Interviewer: The target is the MSP domain of Arabidopsis thaliana vesicle-associated protein 1-1: LLTVEPLDLQFPFELKKQISCSLYLTNKTDNNVAFKVKTTNPKKYCVRPNTGVVLPRSTCEVLVTMQAQKEAPSDMQCKDKFLLQGVIASPGVTAKEVTPEMFSKEAGHRVEETKLRVTYV

The starting antibody Fv is: VH: QVQLVQSGAEVKKPGSSVKVSCKASGYTFSILTISWVRQAPGQGLEYLGIIIPVVGFINYNEKFKGRVTITADKSTSTAYMELSSLRSEDTAVYYCARLFGDDDDDEYRRSVWGQGTMVTVSS VL: DVVMTQSPLSLPVTLGQPASISCRSSQSLLENDIDTLLYWFQQRPGQSPRRLIYEVSNRDSGVPDRFSGSGSGTDFTLKISRVEAEDVGVYYCMQGLQYPLTFGQGTKLEIK

Here is the predicted structure of the unmutated complex.
């Protein structure tokens, strides 16, 4: 449904500094595609927008901001993961109408998932 | 302020049907996700089904074996639940609700329950 | 179906004392290694239910901070740090992972 770039979120790591990275979501279909961005560490990241609708054949930018960190991991490895969920939405659906239950795997409609990695550089 | 306002109490004979309405009021929006839950007197909560209009999805609890029909009318912001082939054990308060939502500042995403509709099935 | 089991089913508590309600699911409620889809509702006498907690530990707006949720996987707890008279009612946990959505049996909280 959505082409996601990059699949590896690279943060130029610096202590005590907020660092941002952009995701680009391209809707390859002729339908509206609703999306949700999830992370294993929601207190560490601010994702804007974390939900939305990508119009047919359009691209949406999602800004991922890592909050200032007081410490670095000793091996400089990040264990955090991100998940992008996408689902075809009815015509005229707005971002405000995107709700968590739309992305239920048990909903009987196709939910496409893309896992994203985090790398400190 | 978002509210879900349900239709009034009903008394029904076994074998008949009941249709309960649930109107969203207090703001203009497309029909949002509505779940239906019932509570028999002195008992707990039981899921009936859900409608998610934005993705064209409906789920029914299979326990009711096709007796439940859920619909929505976007133009009136009203959801409906119809329970057919009523039995005395269907006597309960029927609620519509938005069960999910992450309770941020967006009014469309908050959890809310209707006031309930008592359905009494007696011969 | 995911079975939700609450304990205790009846909970008499002295005003001002803590209360704790357990909820266990027959399977993990973790979705995609990220969110745990466990919810808590309160039903005061004669009223419709209201949601207190979503996704294990997040309080809804207007819910006093004496209410807290915790847990993971299959084991969850709702705590009230200091019970007040207005807390009387029945408390339900619910799982949102799989259809049909299922509730615990309820825990009736009373002031003794």

Designer: Every structure and binding outcome here is a computer prediction, based on how a model rates the interface, and none is measured.

Interviewer: Numbering each chain sequentially, what does VH Val55Ile+Phe57His do?

Designer: In CDR-H2, VH Val55 rests on target Val87 and Met102, and VH Phe57 on target Ala107. The candidate probably scores below the start. Both new residues reach target His109, and the histidine hydrogen-bonds to the target's Ala107 backbone, so the contacts don't explain a decline.

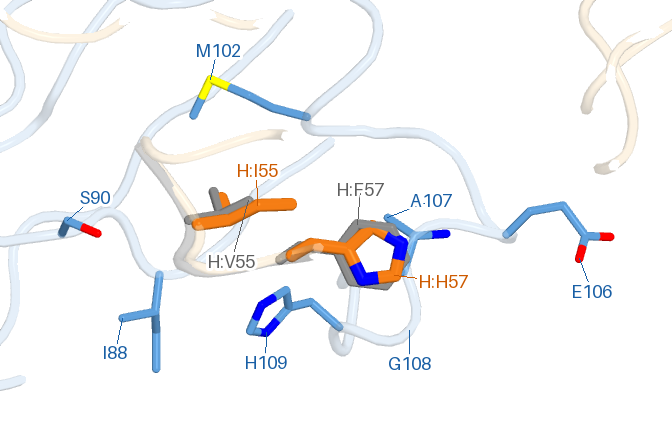
VH Val55Ile+Phe57His near target Met102, Ala107 and His109, with old side chains gray, new ones orange and target residues blue. Dashes in these pictures mark polar contacts in a single prediction; the description keeps to bonds found in a majority of the models.

Interviewer: What about VH Pro53Arg+Phe100Ile+Tyr108Pro?

Designer: The proline grazes target Ser90, while the CDR-H3 phenylalanine and tyrosine lie against target Glu101 and Lys96. This is predicted to diminish binding greatly, leaving no reliable pose. Removing two rings while moving a proline may reshape both loops.

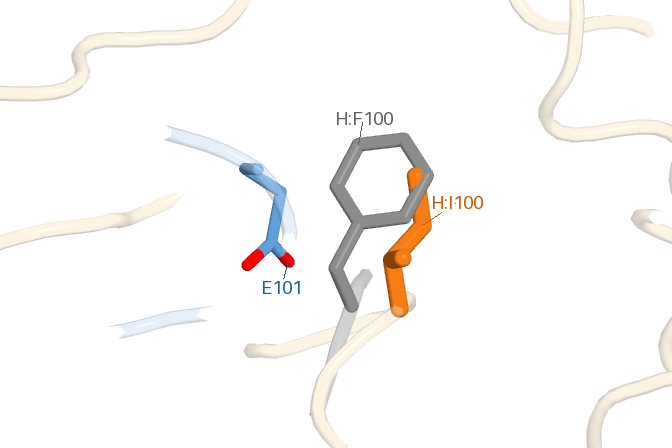
VH Phe100Ile beside target Glu101.

Interviewer: And VH Pro53Arg+Arg109Tyr?

Designer: Besides that proline, this replaces a CDR-H3 arginine that brushes target Thr51, Lys96 and Val98. It scores below the start and cannot be placed with confidence. The proline may help shape CDR-H2, though neither change is isolated.

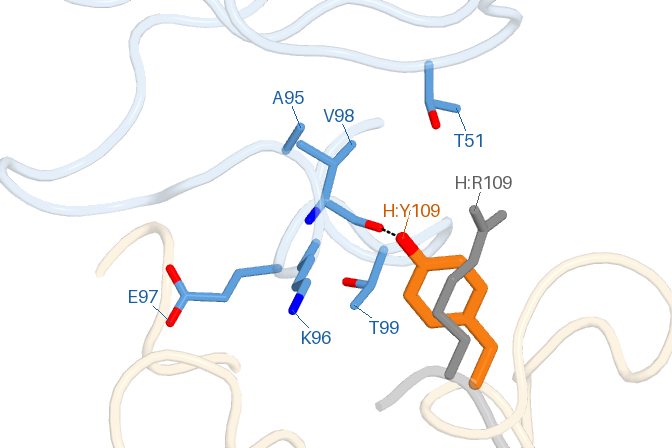
VH Arg109Tyr near target Thr51, Lys96 and Val98.

Interviewer: How does VH Thr33Val + VL Glu31Asp fare?

Designer: The CDR-H1 threonine hydrogen-bonds to target Glu101, and the CDR-L1 glutamate forms a salt bridge with target Lys38. The pair scores far below the start, with no dependable pose. Valine lacks the hydroxyl and aspartate has less reach, but this candidate cannot separate those effects.

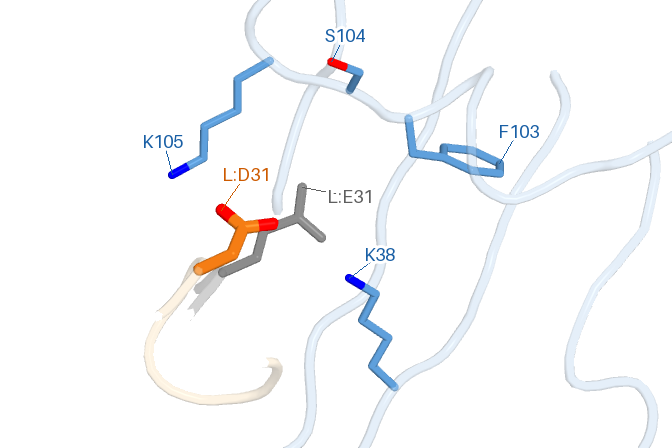
VL Glu31Asp near target Lys38 and Lys105.

Interviewer: Take VH Pro53Asn+Val55Tyr + VL Asn32Trp.

Designer: The VH residues face target Ser90, Val87 and Met102. VL Asn32 touches target Leu83 and hydrogen-bonds to target Lys105 and Glu113. The changes are predicted to diminish binding sharply. No clear pose emerges, perhaps because two large rings crowd sites that held small residues.

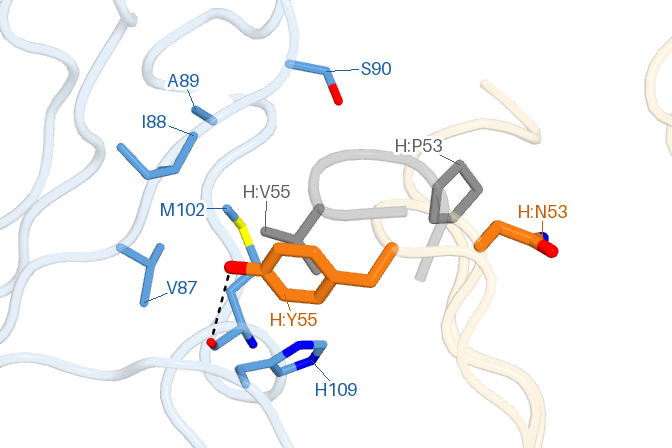
VH Pro53Asn+Val55Tyr near target Val87, Ser90 and Met102.

Interviewer: What happens with VH Val55Ile+Asp102Glu+Tyr108Asp?

Designer: The valine sits on target Val87 and Met102, the CDR-H3 aspartate has no steady partner, and the tyrosine leans on target Lys96. This scores slightly above the start and becomes the incumbent, the design that further changes build on. VH Ile55 keeps the hydrophobic contacts, VH Glu102 pairs with target Lys36 and touches target Pro100, and VH Asp108 pairs with target Lys96. The new salt bridges plausibly help, although VL Asn32 loses its bond to target Lys105.

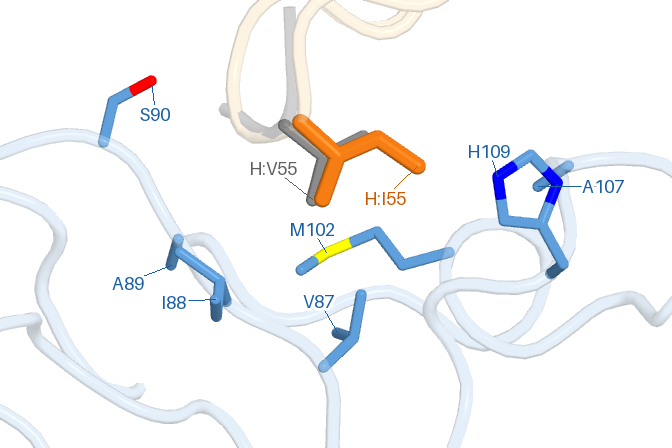
VH Val55Ile near target Val87 and Met102.

Interviewer: From there, what of VH Ile55Val + VL Tyr99Phe?

Designer: The isoleucine contacts target Val87 and Met102, and the CDR-L3 tyrosine contacts target Glu106. The candidate scores far below the incumbent, with its placement uncertain. Since valine is tolerated in the starting design, suspicion falls on the missing tyrosine hydroxyl.

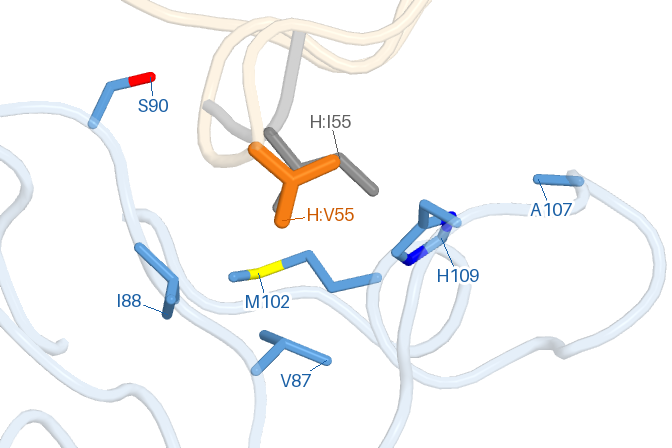
VH Ile55Val near target Val87 and Met102.

Interviewer: And VH Ile52Lys+Asp106Trp + VL Gln98Arg?

Designer: The isoleucine lies against target Glu101, the aspartate pairs with target Lys96, and the glutamine skims target Glu106. These changes are predicted to diminish binding severely, and no trustworthy pose remains. Losing a salt bridge and adding positive charge near a lysine-rich surface could both hurt.

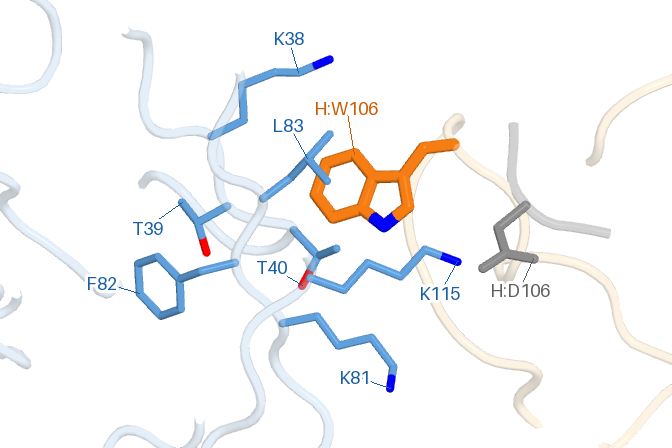
VH Asp106Trp near target Lys38, Lys81 and Leu83, with the old binder overlaid on the new pose.

Interviewer: How about VH Phe57Ile + VL Ile34Leu?

Designer: The phenylalanine now lacks a steady contact, while VL Ile34 nestles against target Lys38, Thr39, Thr40 and Leu83. This scores below the incumbent. VH Ile57 reaches target Ala107 and His109, but the leucine loses target Lys38 and Thr39, and VH Ile55 leaves target Val87. Isoleucine's branching may suit that CDR-L1 site better.

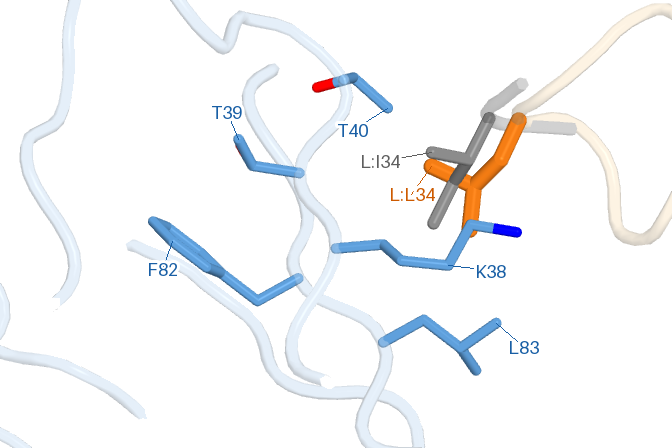
VL Ile34Leu near target Lys38, Thr39, Thr40 and Leu83.

Interviewer: What does VL Ile34Gln+Tyr99Phe give?

Designer: It replaces the same isoleucine, along with the tyrosine on target Glu106. It scores far below the incumbent, without a credible pose. A polar amide may fit poorly against target Leu83, and the tyrosine hydroxyl is again missing.

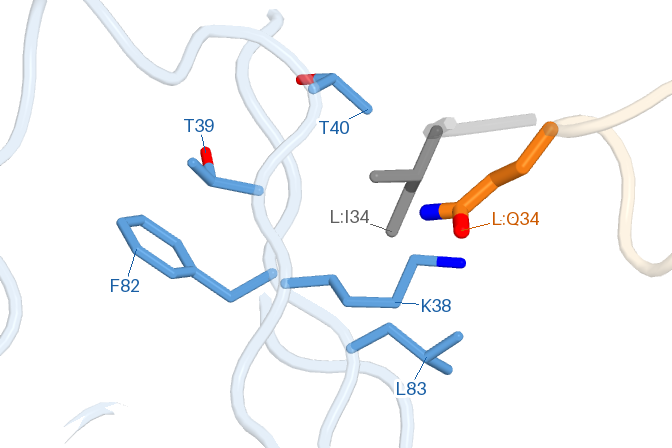
VL Ile34Gln near target Lys38, Thr40 and Leu83.

Interviewer: Consider VH Phe57Ile + VL Tyr99Thr.

Designer: The phenylalanine has no stable partner, and the tyrosine rests on target Glu106. The pair is predicted to boost binding and becomes the incumbent. VH Ile57 meets target Arg110, and VL Thr99 hydrogen-bonds to target Glu106. That glutamate also gains a hydrogen bond from framework VH Tyr47 and contact with VH Ile50. A smaller residue that retains a hydroxyl may let it settle between the chains.

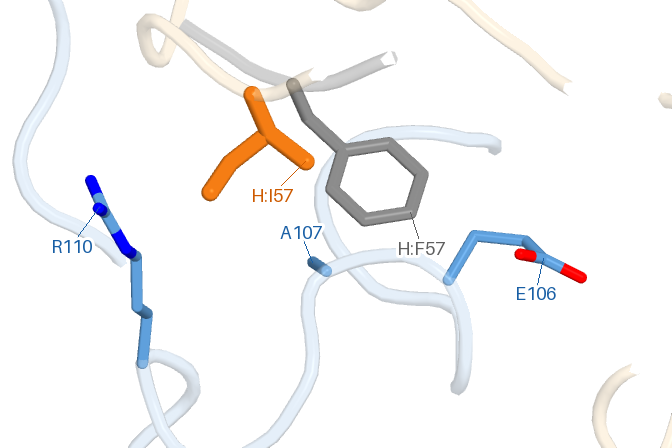
VH Phe57Ile near target Glu106, Ala107 and Arg110.

Interviewer: What follows from VH Ile55Asp + VL Thr99Trp?

Designer: The isoleucine covers target Val87, Met102 and Ala107, with a backbone bond to target Arg110, and the threonine bonds to target Glu106. This scores far below the incumbent, and its pose is unresolved. Charge on a hydrophobic patch and bulk beside the glutamate are both plausible causes.

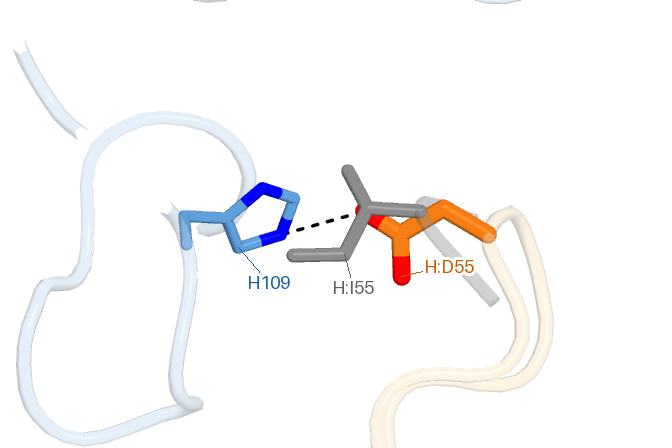
VH Ile55Asp near target His109, with the old binder overlaid on the new pose.

Interviewer: And VL Asp35Gln+Leu97Tyr?

Designer: The aspartate forms a salt bridge with target Lys38, and the leucine just reaches target Lys105. The candidate probably scores below the incumbent. Glutamine still touches the lysine but cannot pair charges, tyrosine adds little, and CDR-H2 loses backbone bonds to target Ser90 and Arg110. Those losses may account for it.

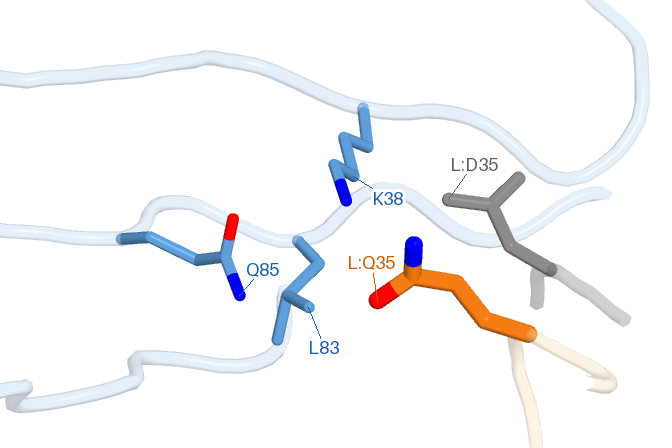
VL Asp35Gln near target Lys38, Leu83 and Gln85.

Interviewer: Where does VH Ile57Phe+Arg109Tyr + VL Leu101Tyr land?

Designer: The isoleucine touches target Arg110, the arginine bonds to the target's Val98 backbone, and the leucine grazes target Glu106. The set is predicted to diminish binding greatly. VH Tyr109 spreads along target Lys96 to Thr99, VH Phe57 meets target Glu106 and Ala107, and VL Tyr101 brushes target Ser104. However, VH Tyr47 and Ile50 lose target Glu106, which may outweigh the additions.

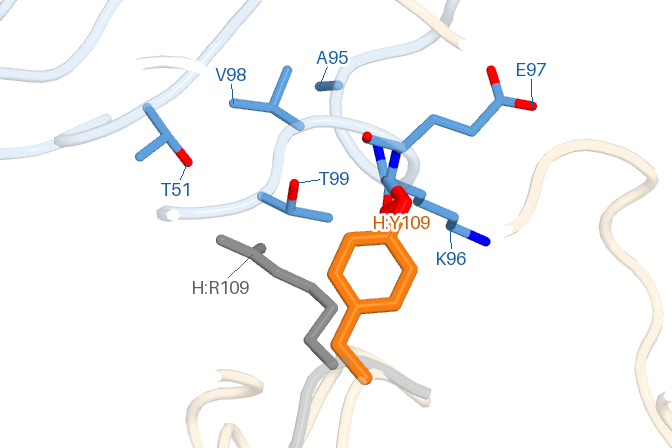
VH Arg109Tyr near target Lys96, Glu97, Val98 and Thr99.

Interviewer: What about VH Ser30Tyr+Gly56His + VL Ile34Trp?

Designer: The serine skims target Glu97, the glycine skims target Ser90 and Arg110, and the isoleucine sits on target Lys38 to Thr40 and Leu83. This scores far below the incumbent. Tyrosine finds no steady partner, histidine bonds to target Ser90, and tryptophan extends to target Lys81 and Phe82. Meanwhile VH Phe29 loses target Lys96 and Glu97, and VH Pro53 loses its backbone bond to target Ser90, so the added bulk may displace the loops.

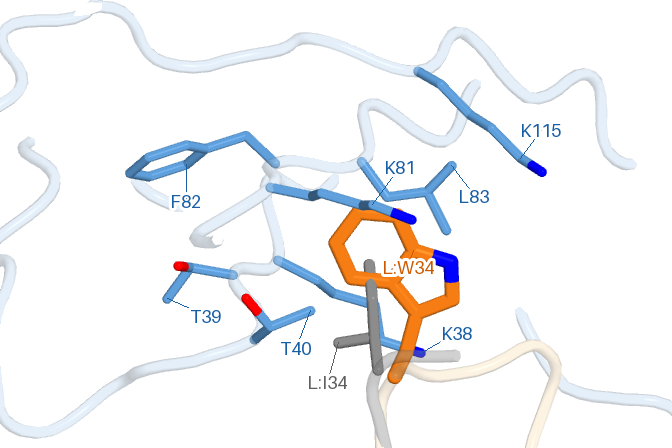
VL Ile34Trp near target Lys38, Lys81, Phe82 and Leu83.

Interviewer: How does VH Phe100Val + VL Glu31Gln compare?

Designer: The ring lies on target Pro100 and Glu101, and the glutamate pairs with target Lys38. The candidate scores slightly below the incumbent. Valine keeps only target Glu101, glutamine makes glancing contacts, and VL Ile34 also loses target Lys38. Thinner packing may explain the small cost.

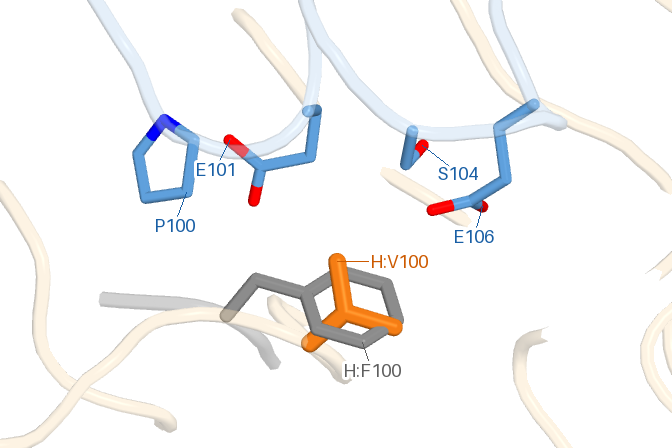
VH Phe100Val near target Pro100 and Glu101.

Interviewer: And VH Thr33Val + VL Thr99Tyr?

Designer: The VH threonine touches target Glu101, and the VL threonine bonds to target Glu106. Replacing them is predicted to diminish binding heavily, with no reliable pose. Tyrosine is tolerated in earlier incumbents, whereas both candidates with this valine fare badly, suggesting a need for the VH Thr33 hydroxyl.

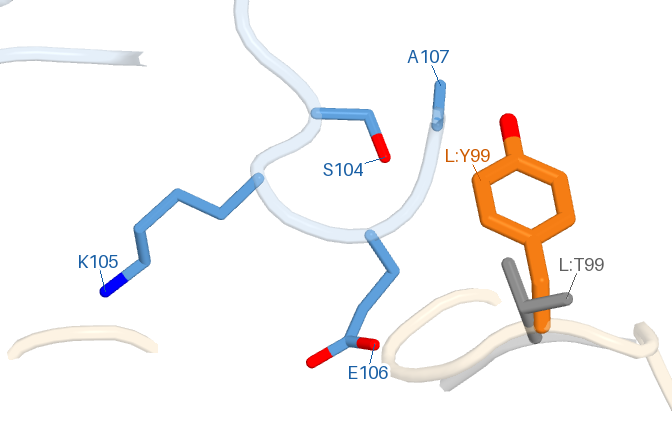
VL Thr99Tyr near target Lys105, Glu106 and Ala107.

Interviewer: What does VL Asn32Tyr+Leu97Tyr do?

Designer: The asparagine touches target Leu83 and bonds to target Glu113, while the leucine brushes target Lys105. This scores below the incumbent. VL Tyr32 keeps target Leu83 but bonds to target Lys115 instead, and VL Tyr97 stays peripheral. VL Glu31 loses its bridge to target Lys38 and VL Ile34 loses target Thr39, so the larger ring may shift CDR-L1.

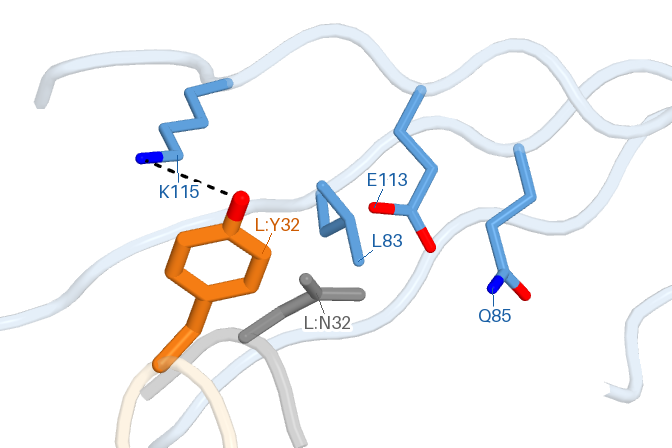
VL Asn32Tyr near target Leu83, Glu113 and Lys115.

Interviewer: How about VH Phe100Leu + VL Glu31Asp?

Designer: Again the ring rests on target Pro100 and Glu101, and the glutamate pairs with target Lys38. This scores above the incumbent and replaces it. Leucine retains target Glu101, and VH Ile52 gains target Ala107, yet the aspartate gives up the salt bridge and sits near the like charge of target Glu113. The contacts don't explain the gain. It does show that VL Asp31 can be tolerated, which adds to the case against VH Thr33Val.

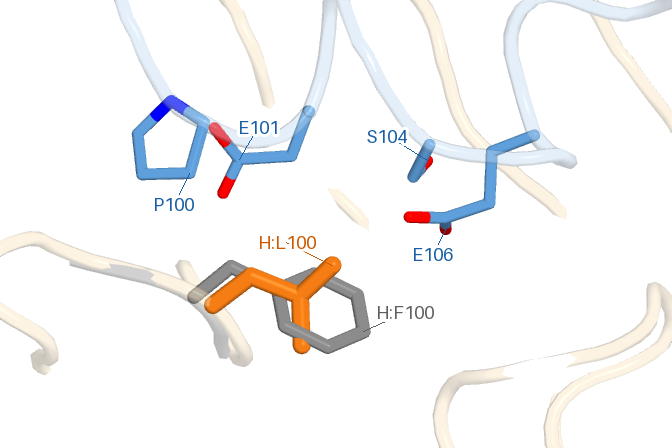
VH Phe100Leu near target Pro100 and Glu101.

Interviewer: Which design is best overall?

Designer: That one, carrying VH Val55Ile+Phe57Ile+Phe100Leu+Asp102Glu+Tyr108Asp and VL Glu31Asp+Tyr99Thr. It scores far above the start, with moderate confidence in its modelled interface.

Its sequence is: VH: QVQLVQSGAEVKKPGSSVKVSCKASGYTFSILTISWVRQAPGQGLEYLGIIIPVIGIINYNEKFKGRVTITADKSTSTAYMELSSLRSEDTAVYYCARLLGEDDDDEDRRSVWGQGTMVTVSS VL: DVVMTQSPLSLPVTLGQPASISCRSSQSLLDNDIDTLLYWFQQRPGQSPRRLIYEVSNRDSGVPDRFSGSGSGTDFTLKISRVEAEDVGVYYCMQGLQTPLTFGQGTKLEIK

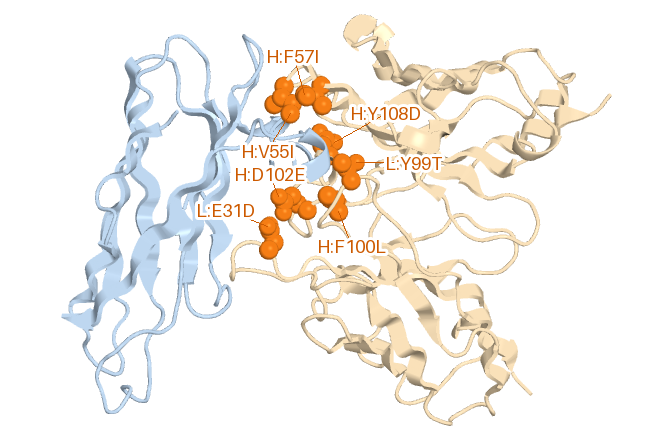
The whole final complex, with the target pale blue, the binder pale orange and side chains that differ from the start as orange spheres.

Interviewer: What does this target want from a binder?

Designer: The predictions favor aliphatic side chains in CDR-H2, with VH Ile52, Val54, Ile55 and Ile57 covering target Val87, Val93, Met102 and Ala107, and the loop's backbone bonding to target Ser90. They favor hydroxyls near the target's glutamates: VH Thr33 by target Glu101, and VH Tyr47 and a small VL Thr99 around target Glu106. Leucine suffices at VH position 100.

Acidic residues suit the target's lysines, notably VH Glu102 for target Lys36, VL Asp33 for target Lys81 and VL Asp35 for target Lys38. Around target Leu83, the preference is for a compact, polar VL Asn32 and a branched VL Ile34.

The predictions disfavor candidates that put large rings in CDR-L1, charge at VH positions 52 or 55, or phenylalanine or tryptophan at VL position 99, as well as those that replace VH Pro53. Because the changes always come in groups, each single-position preference remains an inference.